Scientist: A phenylalanine stands out on a helix of our target, a YCII-related domain-containing protein, in a site otherwise rich in acidic side chains. The target sequence is: MAKYLLLKHYRRATGPEPTEVGRIPMDQWTPEEVTAHIAFMNQVADDLRERGEFVDGQALSPDGSFVRSDGPGRPPVTDGPFAETKDLIAGWMIIDVDSQERAYEAAAYLSSAPGKGGEPINEWLEVRPFLEHPPTVTD

The starting binder is a nanobody, numbered sequentially along its chain: EVQLVESGGGLVQTGDSLRLSCAASGSTASKYVIAWFRQAPGKQRELVARVFPNGFASYADFAKVRFTISRDTAKQTVYLQMSSLRPEDTAVYYCAVLRFGEYYWGQGTQVTVSS

Co-folded model of the target and the binder:
């Protein structure tokens, strides 16, 4: 078993072009279409839970900030809002599966969520494996 | 596990209406996309309509005017109401559930529309 992070984006500055259905932003969908999309994502999560493959997942607000340290004892430095030219993550899901092939099948399933008119979006999802043996801060 | 049992097929005449039923029993069937497909002789199965867990329905272009898919959650049944039937609607109609990115079909019910 290995863990993978699946990422949906509100927008990406790089990577493959959006699909035709994926070019129609969610704010142009009806409330019923939005609810169908959410219900489908829950269906995907439930299927993955049944096989012990679901770890966690959440949708993210388009709001946010960049934060850095300004040195010991100083207030954090912040910057925002996010520029339109940068990637903006919309949500994430962590899965735990037997193989990369299985991870890609799960991602393709999630990708097929309905958009405008109930049509499968078939959106590009970013799939990132977790480090199998993450480094320890002991050396 | 979701089990699918189709019923309501038969021989009808052009212009008739027919309602197909799909009993979708088992765990949480109401949480999944349920669809109707059809397969005419010598052709591949084609989507007719889908109903999402929230009740939203989408249709193939040929079905948008004449067919209605609906879900009765209390009875765990999905219906396909077909009206103004034509000979080209002759096919085996399959109920299917979408699980893990794949459709799992029932045994099918024959619909034959005569002139």
């Amino acid at each position: 078993m290995a863990k993978y992070l699946l990422l949906k984006h509100y927008r990406r500055a790089t990577g493959p072009e959006p699909t035709e259905v994926g070019r129609i932003p969610m704010d142009q969908w009806t409330p019923e279409e939005v609810t169908a999309h959410i219900a489908f994502m829950n269906q995907v999560a439930d299927d993955l839970r049944e096989r012990g493959e679901f770890v966690d997942g959440q949708a993210l607000s388009p709001d946010g900030s960049f934060v850095r340290s300004d040195g010991p004892g100083r207030p954090p430095v912040t910057d925002g809002p996010f520029a339109e030219t940068k990637d903006l993550i919309a949500g994430w899901m962590i899965i735990d599966v037997d193989s990369q092939e299985r991870a890609y099948e799960a991602a393709a399933y999630l990708s097929s969520a309905p958009g405008k008119g109930g049509e499968p979006i078939n959106e590009w999802l970013e799939v990132r494996p977790f480090l199998e043996h993450p480094p320890t801060v002991t050396d | 596990e979701v089990q699918l049992v189709e019923s309501g097929g038969g021989l009808v005449q052009t212009g008739d209406s027919l309602r197909l039923s799909c009993a979708a029993s088992g765990s949480t069937a109401s949480k999944y996309v349920i669809a109707w497909f059809r397969q005419a002789p010598g052709k591949q199965r084609e989507l007719v309509a889908r109903v999402f867990p929230n009740g939203f329905a989408s249709y193939a272009d040929f079905a948008k005017v004449r067919f209605t898919i609906s879900r009765d959650t209390a009875k765990q049944t999905v219906y396909l109401q077909m009206s103004s039937l034509r000979p080209e609607d002759t096919a085996v109609y399959y109920c299917a559930v979408l699980r893990f990115g794949e459709y799992y079909w029932g045994q099918g019910t024959q619909v034959t529309v005569s002139s």

Colleague: That is target F40, and binder V33 and L98 rest against it. All structures and outcomes here are computed, not measured. Each design is compared with the reference, the best one so far.

Scientist: What does Y32W/F56A/S58D do? In CDR1, Y32 lies against target Q43 and hydrogen-bonds to D47. In CDR2, F56 covers target E32, E33, A36, G117 and G118, while S58 grazes those glycines.

Colleague: Predicted binding is much weaker, with no reliable pose. Losing the broad F56 ring could be costly, but the three changes cannot be separated.

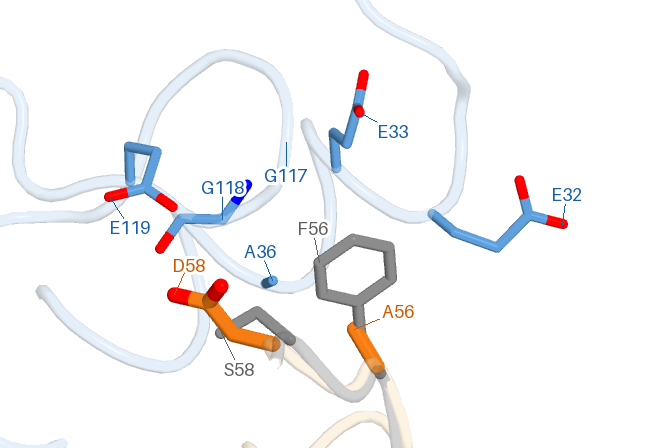
F56A and S58D overlaid on the reference pose near target E32, E33, A36 and G117 to E119, with old side chains gray, new ones orange and target residues blue. Dashes in these pictures mark polar contacts in a single prediction; the text follows the consensus of the predictions, so the two can differ.

Scientist: And G101N? This CDR3 glycine only brushes target Y109.

Colleague: It gives much weaker predicted binding and an uncertain placement. Perhaps this version of the loop needs glycine's flexibility or small size.

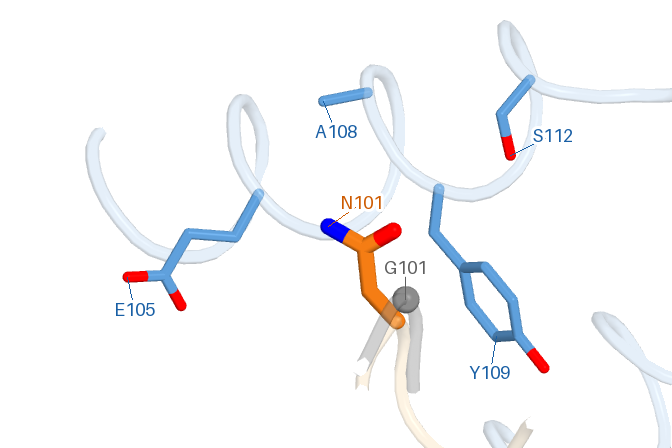
G101N beside target E105, A108, Y109 and S112.

Scientist: Consider V33P/F52L/G101Y. Besides touching F40, V33 makes a backbone hydrogen bond to target Q43. F52 meets target A36, P114 and G118, and G101 skims Y109.

Colleague: The complex no longer settles, and predicted binding is far weaker. Proline lacks a backbone NH and might disturb the Q43 bond, though either other change could be responsible.

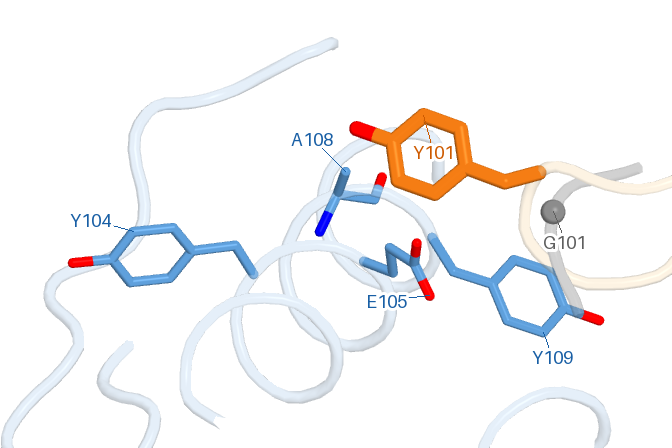
G101Y overlaid on the reference pose near target Y104, E105, A108 and Y109.

Scientist: What about Y32K, replacing the tyrosine that contacts target Q43 and D47?

Colleague: Predicted binding is stronger, so this becomes the reference. K32 still lies along Q43 and forms salt bridges with target D47 and E50, although binder R99 gives up its D47 contacts. A flexible positive side chain probably suits this acidic patch better than a neutral ring.

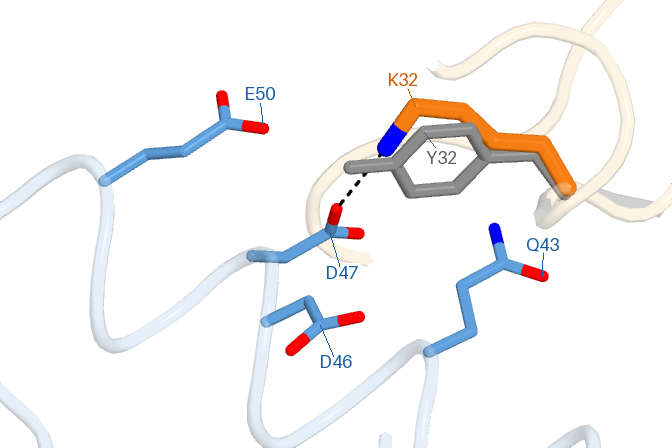
Y32K with target Q43, D46, D47 and E50.

Scientist: Then F100W? In CDR3, F100 sits against target D47 and R51, with a backbone hydrogen bond to D47.

Colleague: Much weaker, in the prediction. W100 keeps those contacts and even adds a hydrogen bond to the D47 backbone, so the contacts don't explain the loss. The larger ring may fit awkwardly.

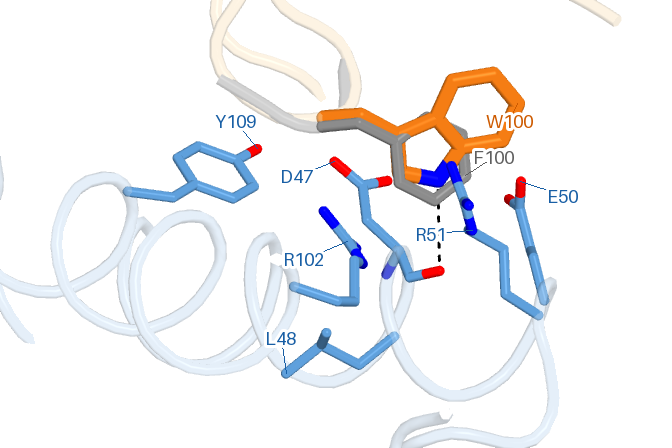
F100W among target D47, L48, E50, R51, R102 and Y109.

Scientist: How does K31R/P53Y/Y59T fare? In this reference, K31 is only just within reach of target Q43 and D46. P53 rests on target A39, and Y59 grazes E119.

Colleague: Predicted binding becomes far weaker, without a dependable pose. Replacing a compact, rigid proline with tyrosine could crowd A39 or reshape CDR2, but no design tests that alone.

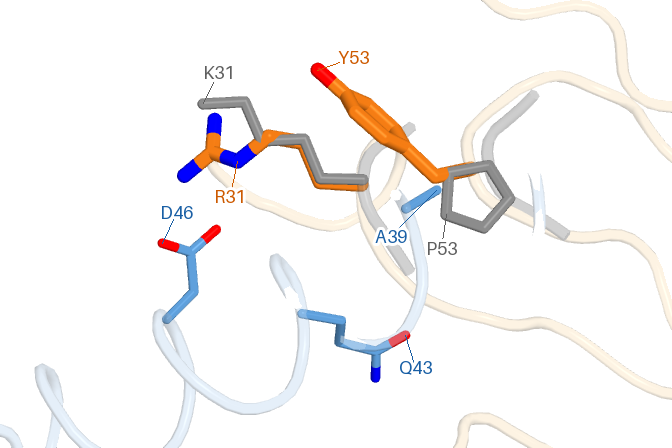
P53Y and K31R near target A39, Q43 and D46.

Scientist: Take N54I/S58Y/R99K. N54 hydrogen-bonds to the target E32 backbone and touches T35 and A36. S58 lies against target G118, and R99 forms a salt bridge with E50.

Colleague: The model cannot place this binder with confidence, and predicted binding is much weaker. Isoleucine cannot supply asparagine's side-chain hydrogen bond, which is one possible cause among three.

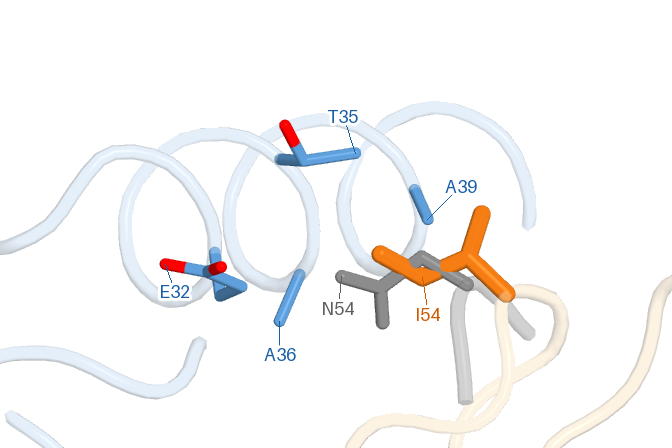
N54I beside target E32, T35, A36 and A39.

Scientist: And F52Y? That ring currently contacts target A36, F40 and P114.

Colleague: This gives stronger predicted binding and joins K32 in the reference. Y52 keeps those contacts, reaches target G118 and hydrogen-bonds to its backbone. Binder S58 gains a bond to that backbone too. The hydroxyl seems to secure the target's loop while the ring preserves the nonpolar fit.

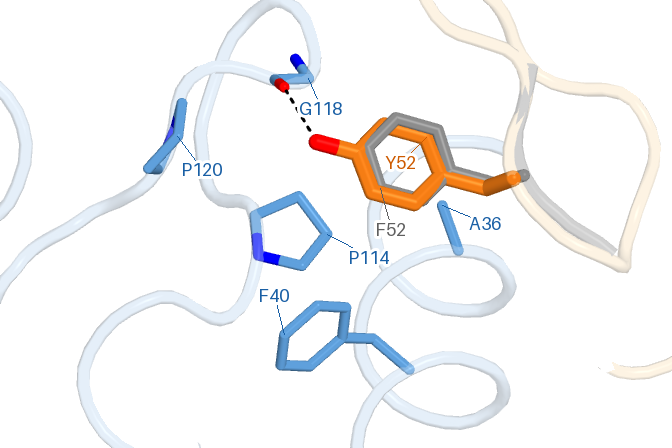
F52Y with target A36, F40, P114, G118 and P120.

Scientist: What happens with V33T/Y52F/N54D? These positions hold target F40 and Q43, the patch around G118, and the E32 backbone, respectively.

Colleague: Predicted binding is far weaker, and no convincing pose emerges. The design removes the helpful hydroxyl, adds polarity beside F40 and puts a negative charge near E32. Each could contribute.

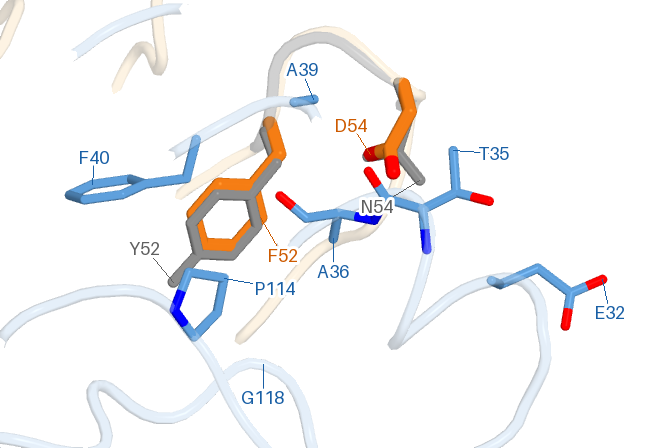
Y52F and N54D overlaid on the reference pose near target E32, T35, A36, A39, F40, P114 and G118.

Scientist: How about R50Y/F56Y/F100H? Binder R50 leans on target P120, F56 spans E32, E33, A36 and the two glycines, and F100 meets D47 and R51.

Colleague: The result is much weaker predicted binding, with the arrangement unresolved. There are no trustworthy new contacts to point to a cause.

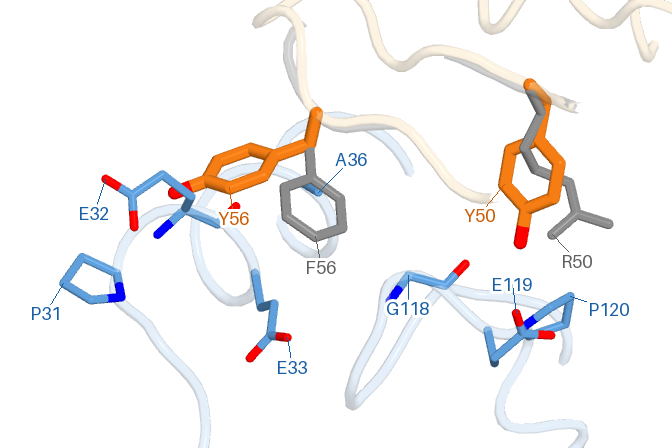
F56Y and R50Y overlaid on the reference pose near target P31 to E33, A36 and G118 to P120.

Scientist: And F56Y by itself, on that same stretch of helix and loop?

Colleague: Predicted binding is essentially unchanged, so the reference keeps F56. Tyrosine preserves the packing and adds a hydrogen bond to target E33, perhaps too exposed to water to help. This suggests the previous loss involves R50Y, F100H or the combination.

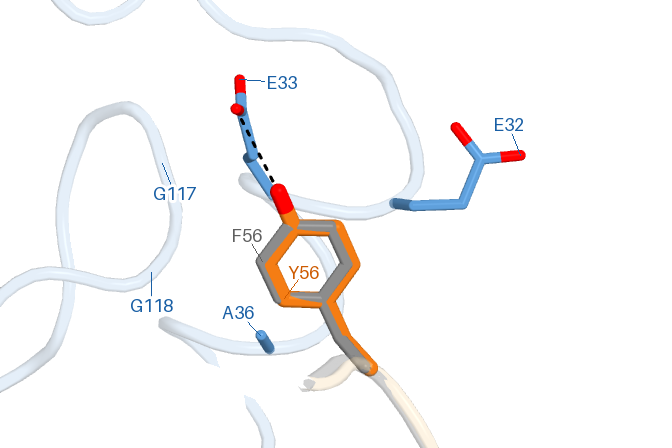
F56Y against target E32, E33, A36, G117 and G118.

Scientist: Consider K32Y/Y52L/N54Y. K32 pairs with target D47 and E50, Y52 bonds to the G118 backbone, and N54 to the E32 backbone.

Colleague: Binding is predicted to be far weaker, and the pose is unreliable. Undoing both earlier gains probably matters, leaving the effect of N54Y unclear.

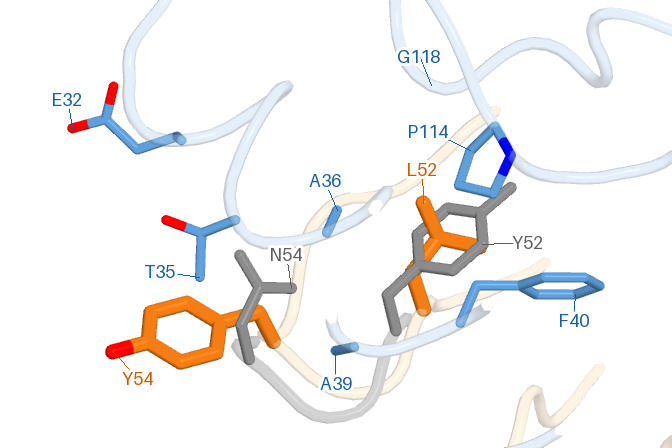
Y52L and N54Y near target E32, T35, A36, A39, F40, P114 and G118.

Scientist: What about S58R? The serine touches target G118 and hydrogen-bonds to its backbone.

Colleague: Predicted binding comes out much weaker. R58 touches G118 and forms a salt bridge with target E119, but the backbone bond disappears, as does binder R50's contact with P120. The long side chain may disrupt a close fit worth more than the charge pair.

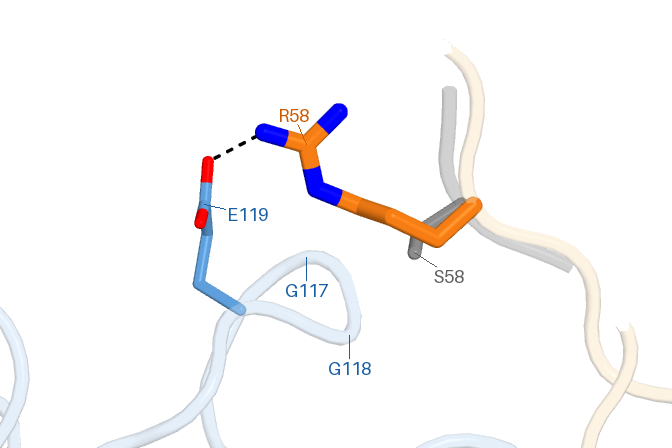
S58R beside target G117, G118 and E119.

Scientist: And L98I? This CDR3 leucine contacts target F40 and Y109, and its backbone bonds to Q43.

Colleague: Even this modest change makes predicted binding far weaker, leaving no credible pose. Isoleucine branches closer to the backbone, so it may fit those rings poorly or distort the loop.

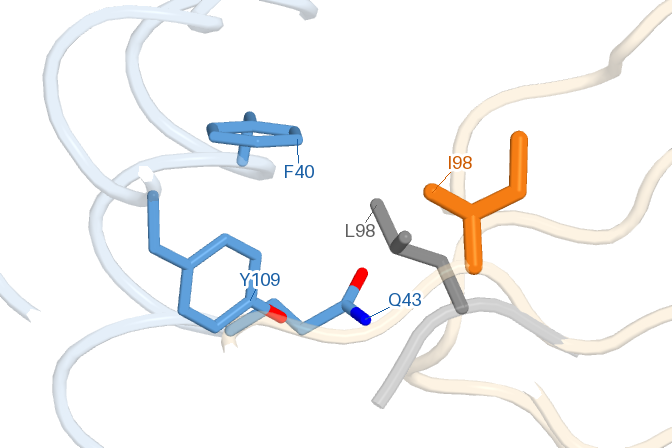
L98I overlaid on the reference pose near target F40, Q43 and Y109.

Scientist: What does A57G/F100L/G101N do? A57 grazes target G117, F100 sits on D47 and R51, and G101 brushes Y109.

Colleague: Predicted binding is stronger, making this the reference. G57 has no steady contact, L100 keeps the phenylalanine's contacts, and N101 rests against Y109. K32 loses its E50 salt bridge. G101N alone hurt the starting design, so its effect seems to depend on context. The smaller L100 might make room for it, but no single change can take the credit.

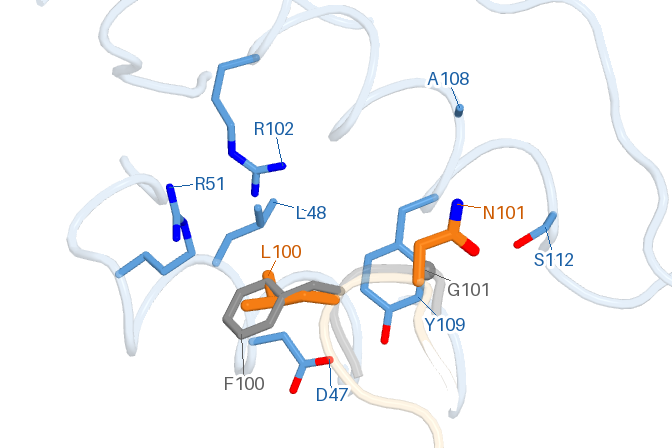
F100L and G101N among target D47, L48, R51, R102, A108, Y109 and S112.

Scientist: Which design is best overall?

Colleague: That one, Y32K/F52Y/A57G/F100L/G101N, with a confident modelled interface and much stronger predicted binding than the start: EVQLVESGGGLVQTGDSLRLSCAASGSTASKKVIAWFRQAPGKQRELVARVYPNGFGSYADFAKVRFTISRDTAKQTVYLQMSSLRPEDTAVYYCAVLRLNEYYWGQGTQVTVSS

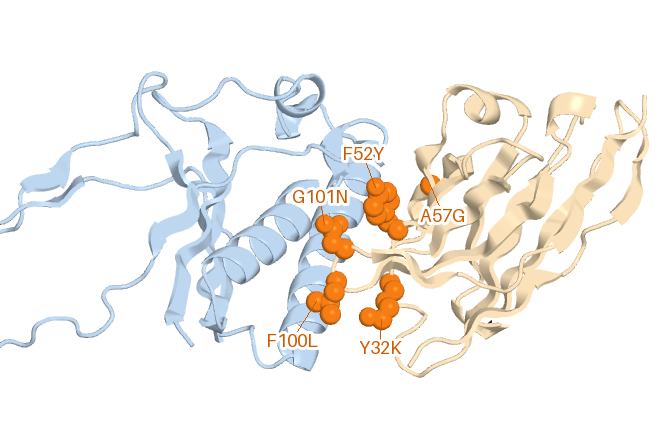
The final complex, with the target pale blue, the binder pale orange and side chains that differ from the start as orange spheres.

Scientist: So what does this target want from a binder?

Colleague: The predictions favor nonpolar packing around target F40, from binder V33 and L98, whose backbones also bond to Q43. They favor positive side chains at binder 32 and 99, facing target D47 and E50. In CDR2, they favor tyrosine at 52 and a small serine at 58 for the G118 backbone, with phenylalanine or tyrosine at 56. Binder R50, P53 and N54 complete that surface, though none is changed alone. L100 and N101 are supported only as a set with G57.

They argue against isoleucine at 98, tryptophan at 100, arginine at 58 and G101N alone in the starting design. An extra hydrogen bond or salt bridge is not enough by itself, and seems to help only when the surrounding fit survives.